# A nanobody against the cyclophilin domain of PPIL2

Our target was the cyclophilin-type domain of human PPIL2: KKGYVRLHTNKGDLNLELHCDLTPKTCENFIRLCKKHYYDGTIFHRSIRNFVIQGGDPTGTGTGGESYWGKPFKDEFRPNLSHTGRGILSMANSGPNSNRSQFFITFRSCAYLDKKHTIFGRVVGGFDVLTAMENVESDPKTDRPKEEIRIDATTV

The starting binder was a 116-residue nanobody: EVQLVESGGGLVQPGRSLTLSCAASGFISDDRIIGWYRQAPGKQRELVAAIIGKATDYADSVKGRFTISRDNAKNSIYLQMNSLRPEDTALYYCAAKYLAGSDDYWGQGTQVTVSS

Computed backbone of the complex, before any changes:
């Protein structure tokens, strides 16, 4: 069974399909954080052309963010899920079993991330918005978009 | 803090090859994404090749021509660039990063110029 979330960004809406049937813990975390307005006002703090755009950190620094339960949780790798293609929704982390709140969306295939990052969904609408996000120039030292890309609200 | 230093750039004719090297001052964990990025004049920096653990991938414009590799014993990352084209002209950087945290490592870059 799939879940659905809409990210209302200042660049437009992204419609996400979540793999609740395959990665239930990861999807629960994301959905519950959305429902408690955890992502409202957060930015995509890192964007790298031909790679990913990353957000989900209320501090905006890349070092913050917390899971719904207040502690890191385990990876949920699945052999039938791969970072193949644009618009794959996956968890950022700093090593094994360190999932909290940060996530990324692929701009292109990143299969080298398979079995390193939990894939928990995909973009199913708003690819024009994703392209607009990729086209925002980022600071070469920090990869921070020079024009803010912000989640204004989420709809579950 | 790990420092990254690129070398091996230069001026070459189209169709020729170059090997770029990225020397790291210390060990880089297999969980970090190590990549070669390039920035051509007037363009944004873009990811060209990436390696994490043993897995690799490439931008479409360089597939079949470029190969990224890693030598953990030497703390070095390489980019073999074959069949170079004028559009490969750019400043090439290596970087090692997690997707969470703020401890990215970047090099200063090495210039590759492909012209007749």
């Amino acid at each position: 069974k799939k879940g659905y979330v809409r990210l209302h960004t200042n660049k437009g809406d992204l419609n996400l399909e979540l793999h609740c049937d395959l990665t239930p813990k990861t999807c629960e975390n994301f959905i519950r954080l959305c429902k408690k307005h955890y992502y409202d006002g957060t930015i995509f703090h890192r964007s790298i052309r031909n790679f990913v755009i990353q957000g989900g950190d209320p501090t905006g620094t890349g070092t913050g963010g917390e899971s719904y339960w207040g502690k890191p949780f385990k990876d949920e790798f699945r052999p039938n899920l791969s970072h193949t293609g644009r618009g794959i929704l996956s968890m950022a982390n700093s090593g094994p079993n360190s999932n909290r709140s940060q996530f990324f969306i692929t701009f292109r295939s990143c299969a080298y991330l398979d079995k390193k990052h939990t894939i928990f969904g995909r973009v199913v609408g708003g690819f024009d918005v994703l392209t607009a996000m990729e086209n925002v120039e980022s600071d070469p030292k920090t990869d921070r978009p020079k024009e803010e890309i912000r989640i204004d609200a989420t709809t579950v | 803090e790990v420092q990254l230093v690129e070398s091996g750039g230069g001026l070459v004719q189209p169709g020729r090859s170059l090997t770029l090297s990225c020397a790291a001052s210390g060990f880089i964990s297999d969980d970090r994404i190590i990549g070669w990025y390039r920035q051509a004049p007037g363009k944004q920096r873009e990811l060209v090749a990436a390696i994490i653990g043993k897995a690799t991938d490439y931008a479409d414009s360089v597939k079949g021509r470029f190969t990224i590799s890693r030598d953990n014993a030497k703390n070095s990352i390489y980019l073999q660039m074959n069949s170079l084209r004028p559009e490969d002209t750019a400043l090439y950087y290596c970087a090692a990063k997690y997707l969470a945290g703020s401890d990215d490592y970047w090099g200063q870059g090495t210039q590759v110029t492909v012209s007749s």

Picture the site, with residues numbered sequentially along each chain rather than by an antibody scheme. The binder's CDR3 reached into a target pocket formed by Phe51, Ala92, Phe104 and His117, with Arg46 nearby. CDR2 lay against the target's Arg108, Tyr112 and Lys116, while the framework met the target loops around Arg49 and Pro140.

Each step made one substitution in the template, meaning the best design up to that point. All structures and binding effects here were computed, and would need experiments to confirm them.

## The edges of CDR3 and the CDR2 patch

We began with D104N in CDR3, and predicted binding was essentially unchanged. The aspartate had formed a salt bridge with target Arg46, but also sat near the like charge of target Asp143. Neutral asparagine gave up both and hydrogen-bonded to the backbone of target Lys141, and the pose shifted. Losing an attraction and a repulsion together may have evened out. The template kept Asp104.

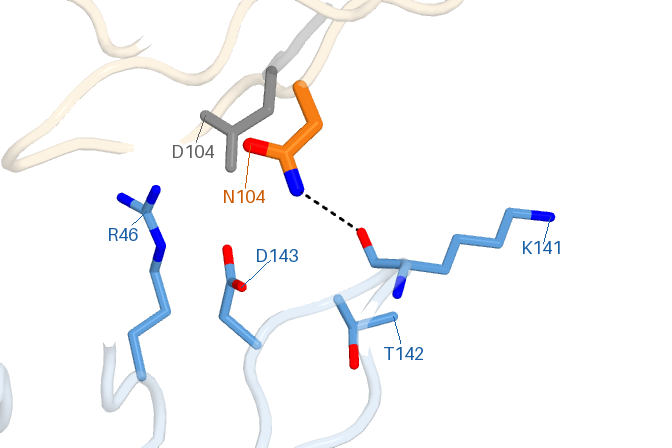
D104N, with the old side chain in gray, the new one in orange, and target Arg46, Lys141 and Asp143 in blue. Throughout, dashed lines are the polar contacts of just the one model drawn; a bond that most other predictions lack is treated as absent in the text.

Next came I52L in CDR2, and predicted affinity rose. Isoleucine had rested against the target's Tyr112 and Lys116; leucine kept both and also reached target Leu113. The two side chains are the same size, but leucine branches farther from the backbone, which probably suited this hydrophobic patch. This variant became the template.

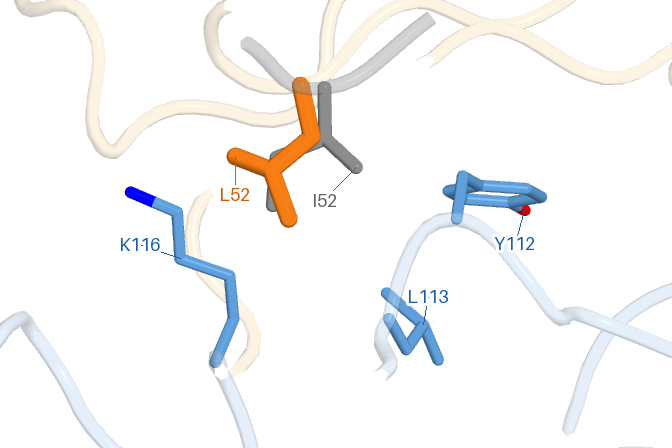
I52L beside target Tyr112, Leu113 and Lys116.

At the same position, L52M left predicted affinity about level. Methionine touched the same three target residues, suggesting that a flexible hydrophobic chain of similar size could do leucine's job. Leu52 stayed.

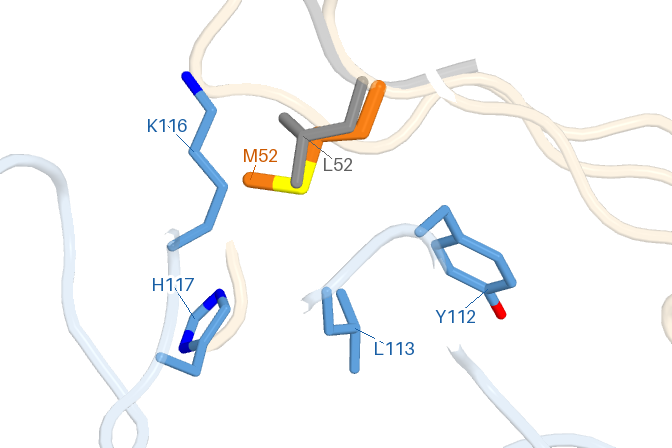
L52M with target Tyr112, Leu113, Lys116 and His117.

Back in CDR3, S102E was computed to be roughly neutral. Serine had only grazed target Thr63, and glutamate found no lasting partner, so there was apparently little to lose or gain. The substitution was not kept.

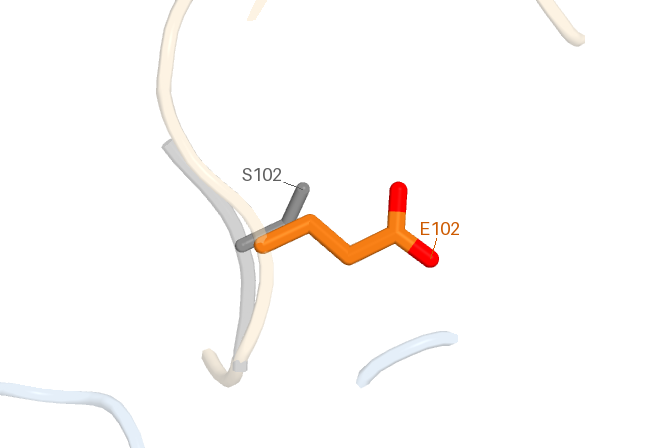
S102E, with no target residue near enough to be drawn.

With K97F, also in CDR3, predicted affinity rose sharply. Lysine had touched target Ile48 and formed a salt bridge with target Asp143, but it held a positive charge close to target Arg46. Phenylalanine exchanged all of that for contact with target Phe51. Relief of repulsion and packing between aromatic rings plausibly outweighed the lost salt bridge. Phe97 joined the template.

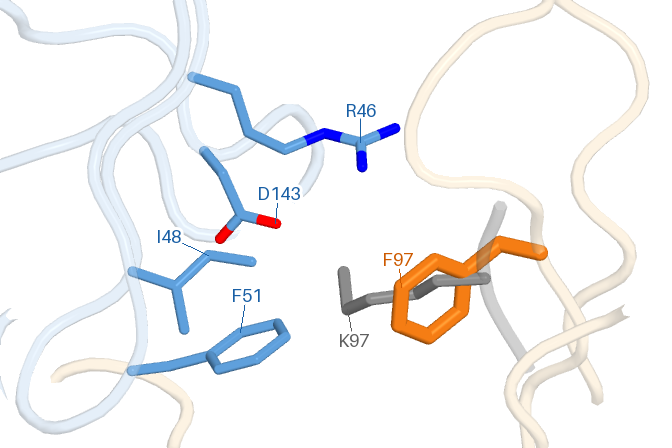
K97F among target Arg46, Ile48, Phe51 and Asp143.

## CDR2 and the surface around target Tyr112

The substitution L52A was computed to be strongly unfavorable. In this template, leucine lay against the target's Leu113 and Lys116. Alanine touched the target's Tyr112 and Lys116 but missed Leu113, probably leaving the patch underfilled. The salt bridge from binder Asp31 to target Lys116 disappeared too, and the template retained leucine.

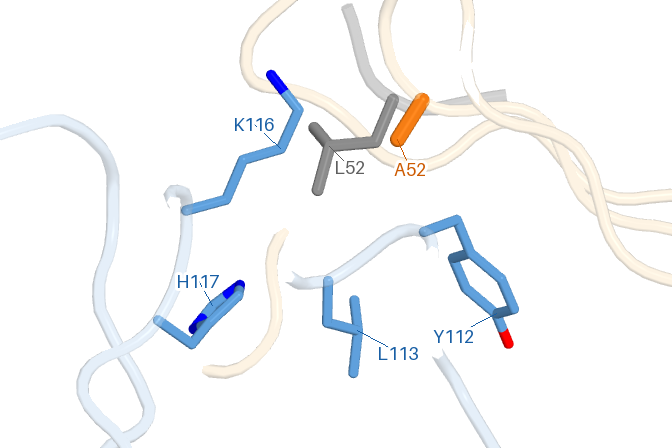
L52A facing target Tyr112, Leu113 and Lys116.

Farther along CDR2, D57G improved predicted binding. Aspartate had paired with target Arg108 and leaned on target Tyr112, whereas glycine merely brushed that tyrosine. Those local losses did not explain the gain. However, Asp60 in the binder's framework now formed a salt bridge with the same arginine, which may have compensated, and glycine may have eased the backbone. Gly57 was carried forward.

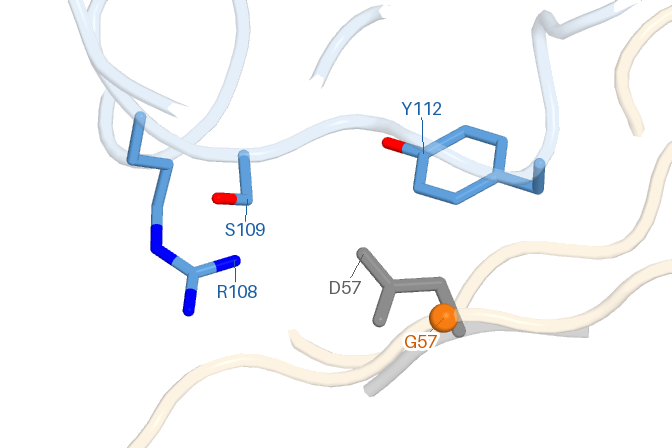
D57G near target Arg108, Ser109 and Tyr112.

Then came L52Y, and predicted affinity fell slightly. Tyrosine kept leucine's partners and added the target's Tyr112 and His117, with a hydrogen bond to the histidine. Yet binder Asp31 lost its contacts with target Pro96 and Lys116, and binder Ile33 left target Leu113. Accommodating the larger ring seemed to come at CDR1's expense, and the template stood.

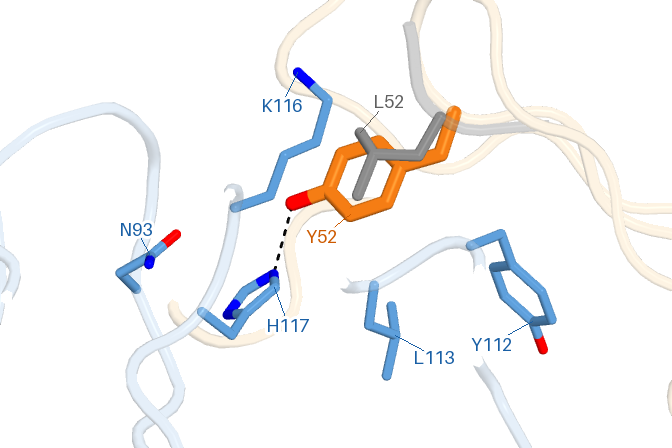
L52Y with target Tyr112, Leu113, Lys116 and His117.

For A55G in CDR2, predicted binding was about the same. Alanine's methyl group had rested on target Tyr112, and glycine hardly reached it. That small contact apparently contributed little. Ala55 remained.

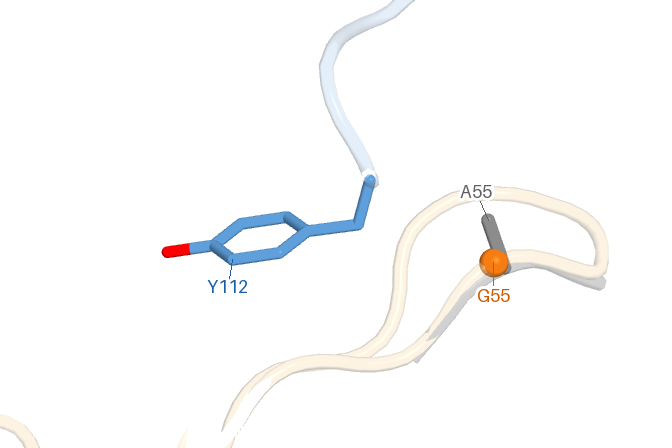
A55G next to target Tyr112.

## The CDR3 pocket and its neighbors

In CDR3, L99S reduced predicted binding. Leucine had nestled among the target's Phe51, Gln54, Ala92, Phe104 and His117. Serine kept the backbone hydrogen bond to target Gln54 and added hydrogen bonds to target Asn93, but its packing shrank to Ala92 alone. Binder Tyr98 also lost its backbone bond to target Arg46. The new polar contacts seemingly could not replace a filled hydrophobic pocket, so Leu99 stayed.

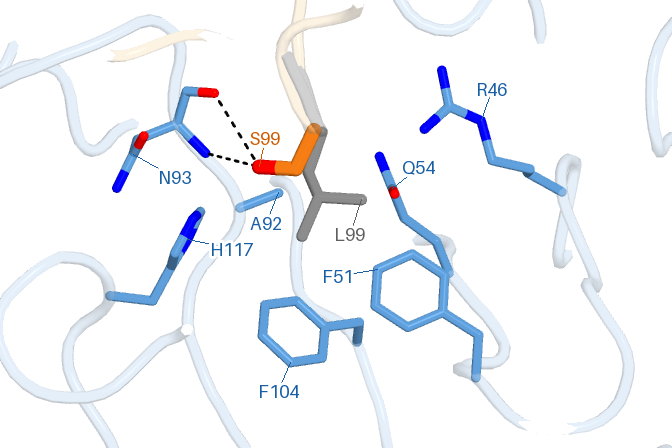
L99S among target Phe51, Gln54, Ala92, Asn93, Phe104 and His117.

The next step, A55S in CDR2, made no appreciable difference to predicted affinity. Serine sat against target Tyr112 much as alanine had. Together with the glycine result, this suggested that the position tolerated various small residues. The template was left alone.

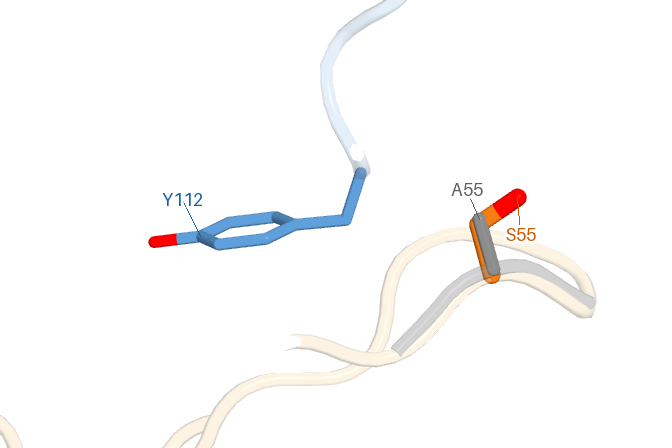
A55S alongside target Tyr112.

When A100W was made in CDR3, predicted affinity fell steeply. Alanine had fitted against the target's Ala92 and Asn93, forming a backbone-to-backbone hydrogen bond with the latter. Tryptophan touched the target's Thr63, Asn93, Ser94 and Gln102, but lost both that bond and the Ala92 contact. Its bulk probably kept the loop from seating closely. Ala100 was retained.

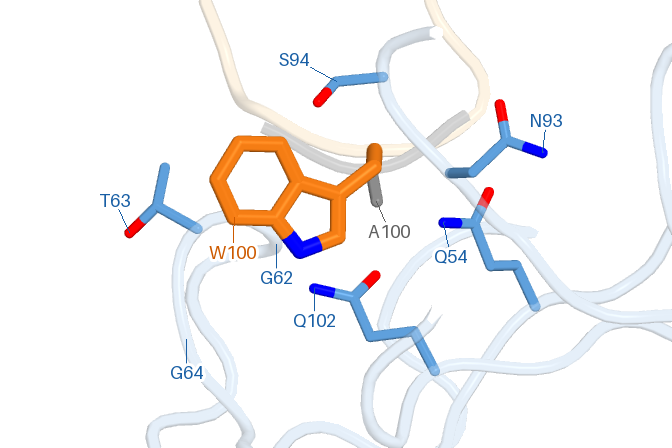
A100W with target Thr63, Asn93, Ser94 and Gln102.

Nearby, Y98T was computed to be highly unfavorable. Threonine preserved the backbone hydrogen bond to target Arg46 but lost tyrosine's contact with target Ser94. Binder Asp31 also let go of the target's Pro96 and Lys116. The aromatic ring may therefore have both covered target surface and helped position CDR1. The template kept Tyr98.

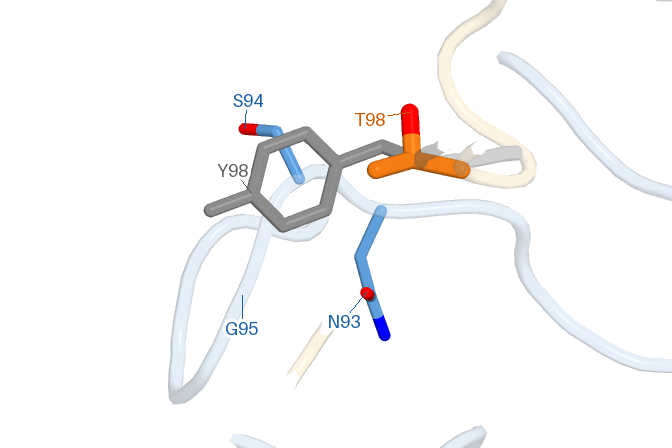
Y98T beside target Asn93, Ser94 and Gly95.

In CDR2, L52D greatly reduced predicted binding. Aspartate touched target Tyr112 and formed a salt bridge with target Lys116, but gave up leucine's contact with target Leu113. Meanwhile, binder Asp31 lost its own bridge to that lysine. One ion pair had replaced another, probably at the cost of placing a charge on a hydrophobic patch. The substitution was set aside.

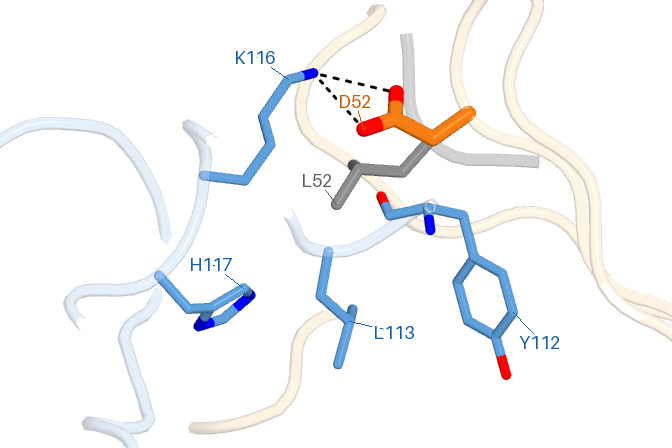
L52D against target Tyr112, Leu113 and Lys116.

With L99Y in CDR3, predicted affinity fell far below the template's. The complex could not be modelled reliably, so there were no new contacts to interpret. Tyrosine may have been too large or too polar for the pocket that leucine had occupied, and it was not adopted.

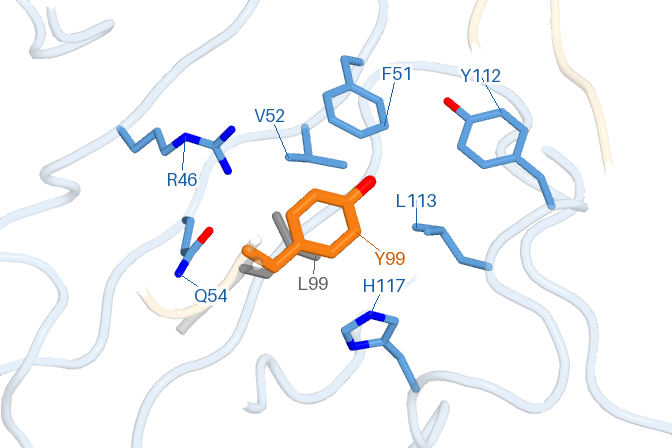
L99Y with target Arg46, Phe51, Gln54, Leu113 and His117.

## The interface as a whole

The best design carried I52L, K97F and D57G. Its predicted binding was greatly improved over the start, and its interface was modelled with confidence.

Its sequence was: EVQLVESGGGLVQPGRSLTLSCAASGFISDDRIIGWYRQAPGKQRELVAAILGKATGYADSVKGRFTISRDNAKNSIYLQMNSLRPEDTALYYCAAFYLAGSDDYWGQGTQVTVSS

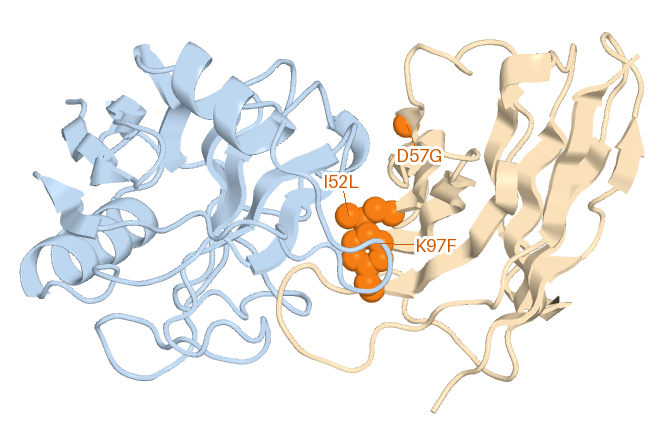
The final complex, with the target in pale blue, the binder in pale orange, and the side chains changed by I52L, D57G and K97F as orange spheres.

So what did this target want from a binder? In CDR3, the predictions favored leucine at 99 to fill the pocket, flanked by an aromatic Tyr98 and a small Ala100 that allowed backbone pairing. At binder position 97, they preferred phenylalanine against target Phe51 to a positive charge beside target Arg46.

In CDR2, they favored a medium-sized hydrophobic residue at 52, leucine or methionine, able to reach target Leu113. Glycine was preferred to aspartate at 57, with binder Asp60 pairing with target Arg108. Binder positions 55, 102 and 104 tolerated the substitutions tried, while the contacting residues of CDR1 and the framework were never varied.

The predictions argued against serine or tyrosine at binder position 99, a bulky residue at 100, losing the ring at 98, and a tiny or acidic residue at 52. At these positions, they favored a side chain that fitted the available space over one that merely added a hydrogen bond or a salt bridge.